# A nanobody against a virion structural protein

The surface this nanobody covered on its target, a virion structural protein, consisted mostly of loops, with hydrophobic side chains lying among acidic and basic ones. Every statement about binding here rests on the scoring of predicted structures, so neither structures nor outcomes were measured.

Target sequence: MTYRVDLSKTAPEILINRINYVFGTSYTPDQLTFDSRGAVPLSIEEARREGVESKAAAYYRNGYSGSQNFVFTRGDLNKLLRGVVVPVPLGAVKSSEELAPYIFDELGVNLNPHQILIEPIPEDATDFTVRLIPRHLSLKGTIAIEFVDPTPRKLKVLVSKTELDGFSFPGELNG

Starting nanobody: QVQLQESGGGLVQPGGSLRLSCAASGTSFYDYPMGWYRQAPGKERELVASIISADDTKYAESVEGRFTISRDNVKNTLYLQMNSLKPEDTAMYYCRDFFFDSWGQGTQVTVSS

Structure prediction before any mutation:
């Protein structure tokens, strides 16, 4: 059985769940906490030696004590969300962090605005690439955005053209 | 947590230059994404420039080519070099740390003859 990342979880939960899977443990977020600086990049020498890219300082709580650095490569959104594009109404946002609720509504991915690199969005942009903060605890990579015409949804337009006049036809499906 | 203090604002003639500074203090650590915002009277605050690293900077269209954001990690200071200033650049300028979501108090830039 292969492990599946649950992107609806918080950044610490995603990492803890991966740790638990790999090491056969059952830590909860109140038993294993992480330094507020997030995932810190390894030096070039450390990365070559360890074969991974990041470290995170962790602290044991609630009946446990001590600390540990975990070294790892973070989950990659470009692999996890391959081929996924989030539609956003053109002109709905002026800066990238405002995209967080659109990403959550479309994909259920739990990103708060502070986890997104804040960048100005060009007024006439047709697409945009959301980048995570470099020190996101558990994830790296990007999310693709397409800015779409803010006209009514296709269903609304289709309904308006066909008109709701109370007619029904033989053979219409009833749900 | 981070405390931010801007300086370097003032009165300047059109076509002139100013350099804003934003000193960061408190818990000192690594490069965090930061940005400069401005707010003109009667307008909403707008993002002017953002920086992740020396090679990763972004600008609003209205200032691109004229403004340069930079950072000195040793001094823990963010800069905004503003060249070819125009009257429409008149605003209160704020720095913001995107990790802790901290704002400075602002520094006034006034461009008039």
């Amino acid at each position: 059985m292969t492990y599946r990342v649950d992107l609806s979880k918080t950044a610490p939960e995603i990492l803890i769940n991966r740790i638990n899977y790999v090491f056969g443990t059952s830590y909860t977020p109140d038993q294993l906490t992480f330094d507020s600086r997030g995932a810190v990049p390894l030096s070039i020498e450390e990365a070559r030696r360890e074969g991974v890219e990041s470290k995170a300082a962790a602290y044991y709580r609630n009946g446990y004590s001590g600390s540990q650095n975990f070294v790892f490569t973070r989950g990659d959104l470009n692999k996890l969300l391959r081929g996924v594009v989030v539609p956003v109404p053109l002109g709905a946002v002026k800066s990238s962090e405002e995209l967080a609720p659109y990403i959550f509504d479309e994909l259920g991915v739990n990103l708060n605005p502070h986890q997104i690199l804040i960048e100005p969005i060009p007024e006439d942009a047709t697409d945009f690439t959301v980048r995570l903060i470099p020190r996101h605890l558990s994830l790296k990579g990007t999310i693709a955005i397409e800015f779409v015409d803010p006209t009514p949804r296709k269903l609304k337009v289709l309904v308006s053209k066909t008109e709701l006049d109370g007619f029904s036809f033989p053979g219409e499906l009833n749900g | 947590q981070v405390q931010l203090q801007e300086s370097g604002g003032g009165l300047v003639q059109p076509g002139g230059s100013l350099r804003l500074s934003c000193a960061a203090s408190g818990t000192s650590f690594y490069d965090y994404p930061m940005g400069w915002y401005r707010q003109a009277p009667g307008k909403e605050r707008e993002l002017v420039a953002s920086i992740i690293s020396a090679d990763d900077t972004k600008y609003a269209e209205s200032v691109e080519g004229r403004f340069t954001i930079s950072r000195d990690n040793v001094k823990n200071t963010l800069y905004l070099q503003m060249n070819s200033l125009k009257p429409e650049d008149t605003a209160m300028y704020y720095c913001r740390d995107f990790f802790f979501d901290s704002w400075g108090q602002g520094t006034q830039v006034t461009v008039s003859s």

Residues are numbered sequentially along each chain, without an antibody numbering scheme.

## CDR3 near the target's Ile118 and His114

The first design, with valine in place of the binder's Phe98, was predicted to weaken affinity for the target. The phenylalanine had rested against the target's Ile118, whereas the variant could not be placed with confidence. Valine was perhaps too short to fill the same space.

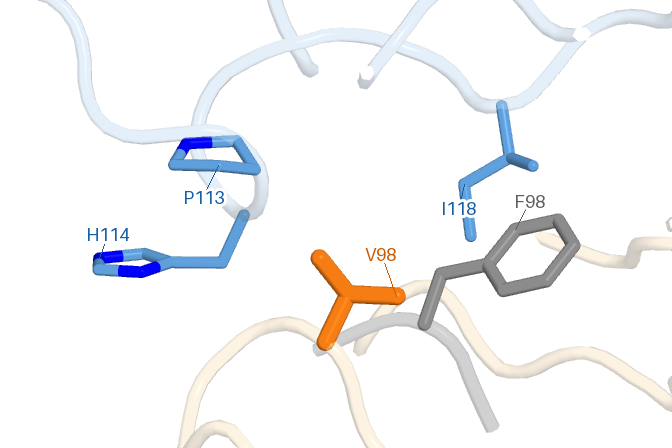
Valine (orange) in place of Phe98 (gray), with the target's Pro113, His114 and Ile118 in blue. Only one of the repeated predictions is pictured each time, with dashes for its possible hydrogen bonds; the description keeps to bonds found in a majority of the models.

Compared with the starting design, the one with lysine in place of Arg96 was predicted to be the weaker binder. This CDR3 arginine had only grazed the target's Glu97 and Ile118, and the lysine design had no reliable pose. The positive charge was retained, and such faint contacts did not explain the loss.

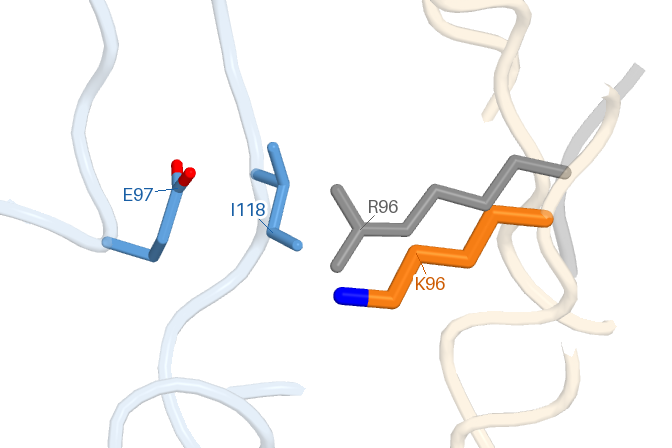
Lysine in place of Arg96, with the target's Glu97 and Ile118.

Binding was next modelled for lysine in place of Asp101, an edit that hurt it. The aspartate had lain against the target's His114 and formed a hydrogen bond to it. Reversing the charge probably disrupted that pairing, although the new geometry was uncertain.

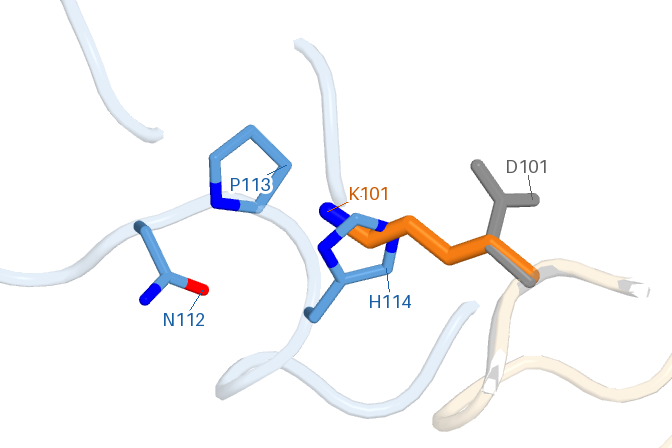
Lysine in place of Asp101, laid onto the earlier pose, with the target's Asn112, Pro113 and His114.

## CDR2 near the target's Arg131 and Leu117

With serine in place of Asp56, predicted recognition of the target was poorer than in the starting design. The aspartate had formed a salt bridge with the target's Arg131, which a neutral serine could not reproduce. No dependable model of the new complex emerged.

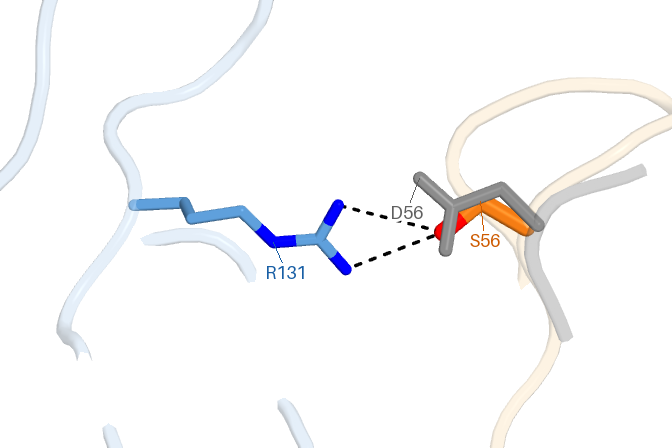
Serine in place of Asp56, with the target's Arg131.

Leucine in place of Ile52 greatly improved computed affinity. Isoleucine had packed against the target's Leu117, and leucine kept that contact while also reaching the target's Pro134. Because the two side chains are isomers, the gain probably came from shape: leucine branches farther from the backbone. This became the best design so far, and Leu52 was carried forward.

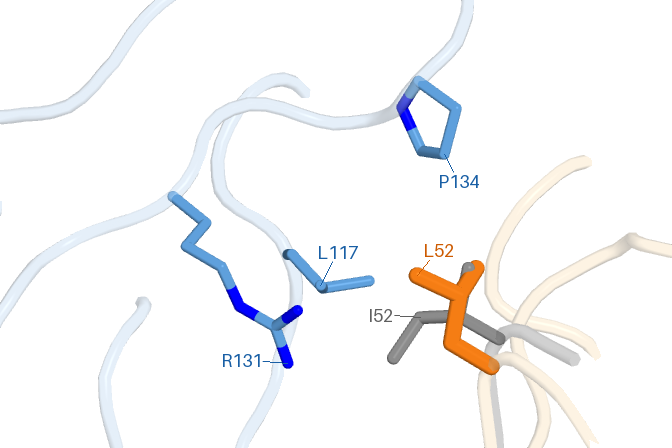
Leucine in place of Ile52, with the target's Leu117, Arg131 and Pro134.

## CDR3 positions 98 and 101

Against the best design so far, the one with serine in place of Phe98 was expected to be a far weaker binder. Serine still touched the target's Ile118, and the binder's Asp31 gained a salt bridge to the target's Arg135. That bridge apparently could not make up for exchanging a broad hydrophobic ring for a small polar group.

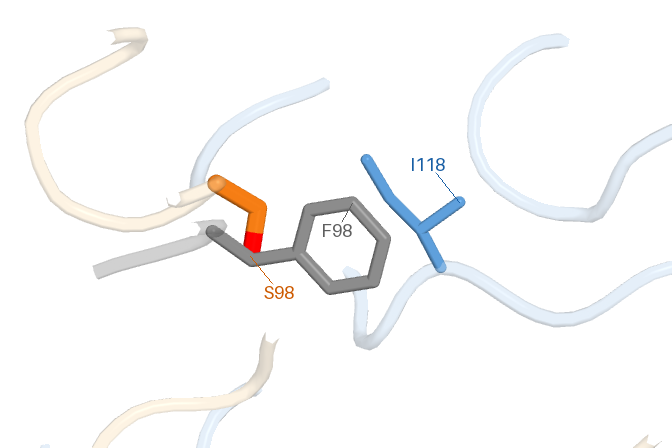
Serine in place of Phe98, with the target's Ile118.

When glutamate in place of Asp101 was evaluated, it reduced predicted binding. Both acids lay against the target's His114, but in the variant the binder's Asp56 sat close to the target's Glu119. Repulsion between those negative charges may have contributed.

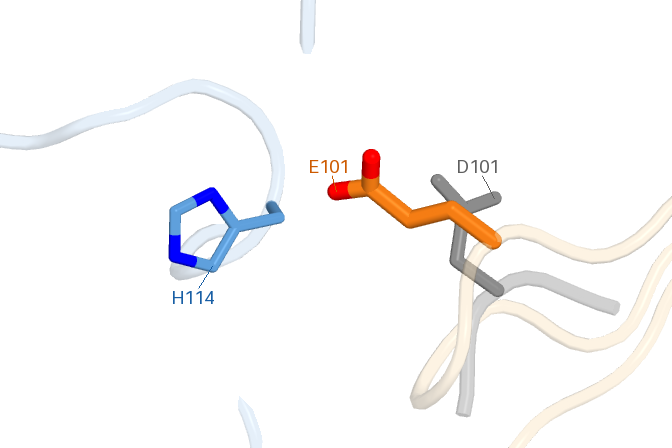
Glutamate in place of Asp101, with the target's His114.

In the design with tryptophan in place of Phe98, modelled recognition was much poorer than in the best design so far. No trustworthy pose showed whether the contact with the target's Ile118 survived. Tryptophan is also aromatic, so its greater bulk or different shape was the likely obstacle.

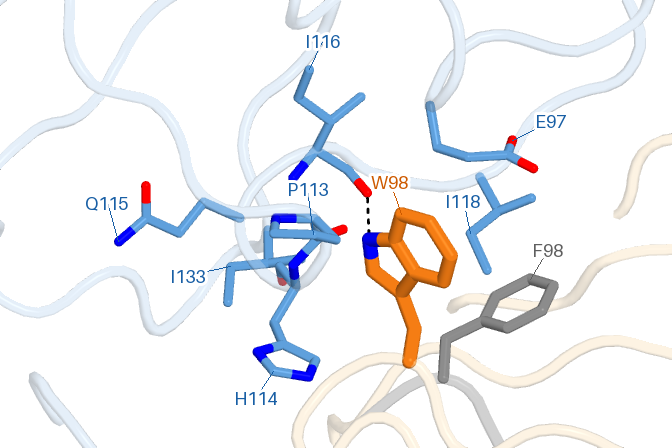
Tryptophan in place of Phe98, with target residues including His114, Ile116, Ile118 and Ile133.

## Along the target's loop from Leu117 to Pro120

Methionine in place of Ser50, in CDR2, sharply weakened predicted affinity. In the best design so far, the serine only brushed the target's Ile118, Glu119 and Pro120. The variant had no convincing placement, possibly because a long side chain could not fit so near the loop.

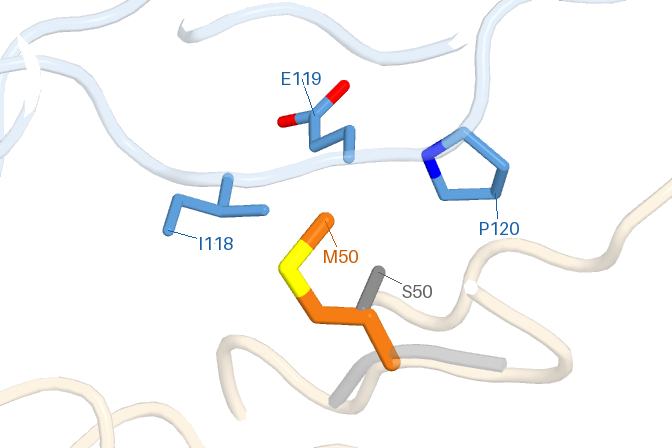
Methionine in place of Ser50, laid onto the earlier pose, with the target's Ile118, Glu119 and Pro120.

Relative to the best design so far, methionine in place of Phe98 gave a much weaker predicted binder. Methionine met the target's Ile118 just as phenylalanine had, so the contacts alone did not explain the difference. A flexible chain may have been a poor substitute for a flat, rigid ring.

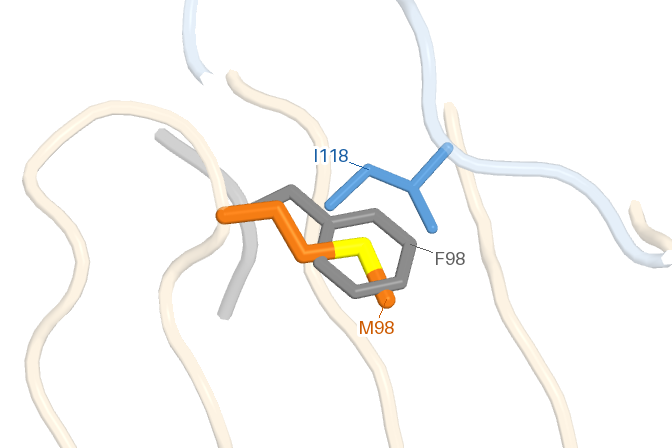
Methionine in place of Phe98, with the target's Ile118.

Binding was computed for tyrosine in place of Lys58, in CDR2, and it suffered badly. The lysine had lain along the target's Glu119 and Pro120, near the like charge of the target's Arg131. Tyrosine removed that possible repulsion but left the pose unresolved. Lysine's flexibility, or its attraction to Glu119, may have mattered more.

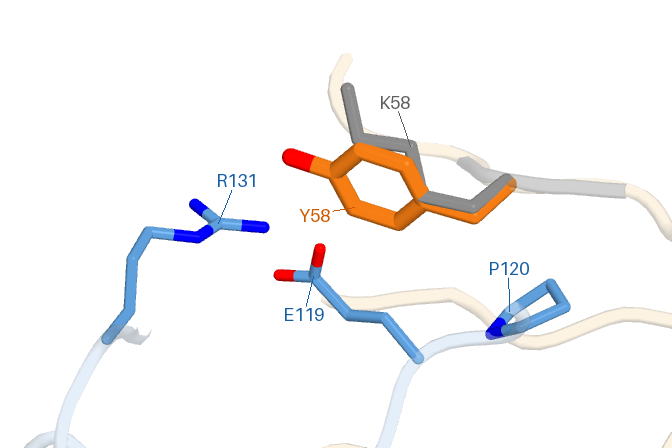
Tyrosine in place of Lys58, laid onto the earlier pose, with the target's Glu119, Pro120 and Arg131.

With asparagine in place of Ser50, predicted recognition fell far below that of the best design so far. Serine's light contact with the target's loop gave way to an uncertain arrangement. Since both polar asparagine and nonpolar methionine fared poorly, size seemed to be the constraint.

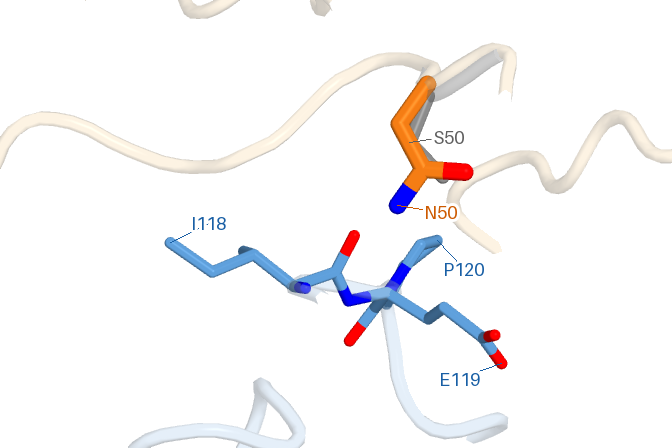
Asparagine in place of Ser50, laid onto the earlier pose, with the target's Ile118, Glu119 and Pro120.

Arginine in place of Leu52 greatly lowered expected affinity. Leucine had fitted against the target's Leu117 and Pro134, while the arginine design could not be positioned reliably. A long, positive side chain probably suited neither that hydrophobic patch nor the target's nearby Arg131.

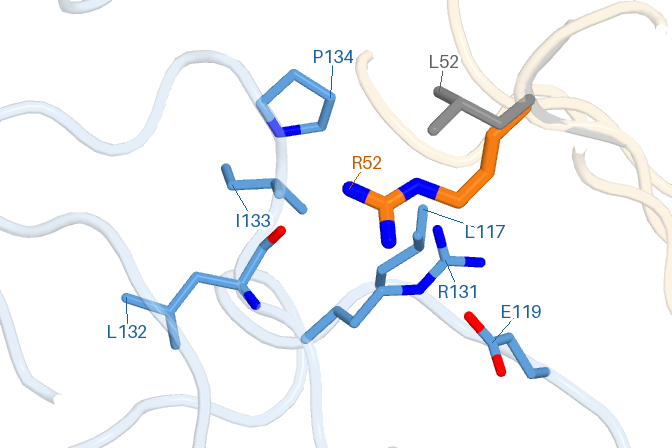
Arginine in place of Leu52, laid onto the earlier pose, with target residues including Leu117, Arg131 and Pro134.

## CDR1 and CDR2 beside the target's arginines

Compared with the best design so far, the one with phenylalanine in place of Tyr32, in CDR1, was predicted to be the stronger binder. Both rings lay against the target's Arg135, and in the variant the binder's Phe99 gained a contact with the target's Ile133. Removing the hydroxyl may have let the neighbouring loops settle more closely. Phe32 was carried forward alongside Leu52.

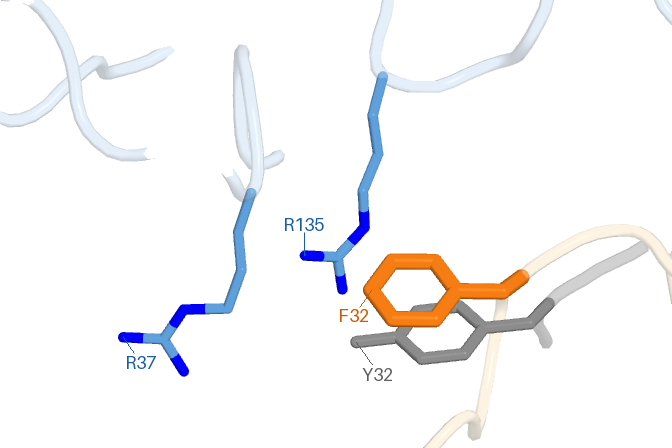
Phenylalanine in place of Tyr32, with the target's Arg37 and Arg135.

Glycine in place of Asp56 was evaluated on that background and severely hurt modelled binding. It removed the carboxylate that had paired with the target's Arg131, and no clear pose was found. Glycine may also have loosened CDR2, but the missing salt bridge would account for both this result and the earlier one with serine.

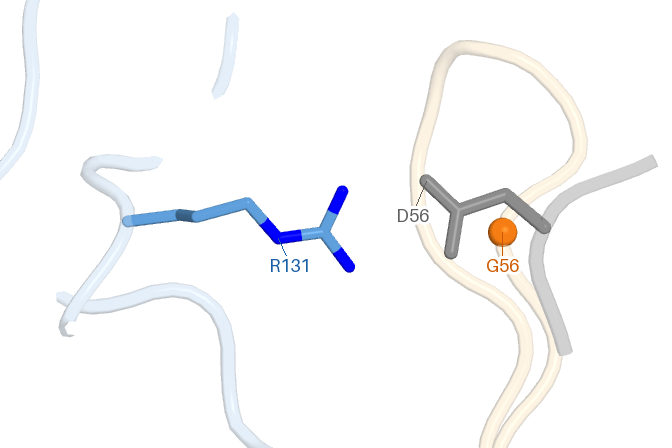
Glycine in place of Asp56, laid onto the earlier pose, with the target's Arg131.

## The interface as a whole

The best design overall carried leucine in place of Ile52 and phenylalanine in place of Tyr32. It was predicted to bind far better than the starting design, and its interface was modelled with moderate confidence.

Final nanobody: QVQLQESGGGLVQPGGSLRLSCAASGTSFYDFPMGWYRQAPGKERELVASILSADDTKYAESVEGRFTISRDNVKNTLYLQMNSLKPEDTAMYYCRDFFFDSWGQGTQVTVSS

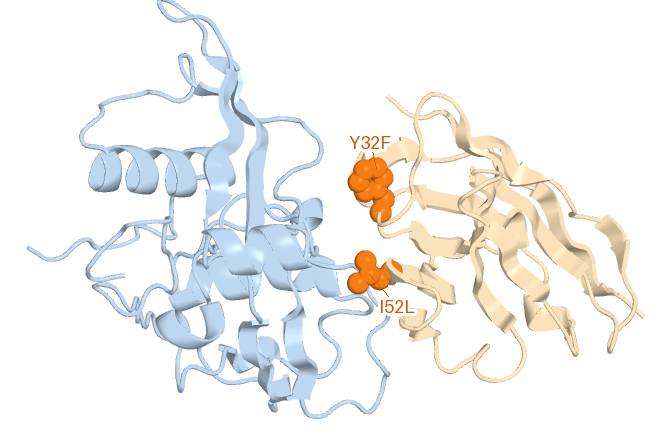
The final complex, with the target pale blue, the binder pale orange and the changed side chains, Phe32 and Leu52, as orange spheres.

The predictions favored closely fitted hydrophobic side chains on the binder: leucine at 52 against the target's Leu117 and Pro134, phenylalanine at 98 against its Ile118, and phenylalanine at 32 against its Arg135. The binder's Pro33, Leu47 and Phe99 added packing, and its Asp31 a salt bridge, although these positions were never varied.

Among the binder's polar positions, the predictions favored aspartate at 56 to pair with the target's Arg131, a small serine at 50, which hydrogen-bonded to the target's Ile118 backbone in the final model, and lysine at 58 along the target's Glu119 and Pro120. They also preferred keeping Arg96 and Asp101, even over replacements of the same charge. They argued against added bulk at 50, positive charge at 52, loss of the acid at 56, tyrosine at 58, and smaller, larger or more flexible substitutes for Phe98.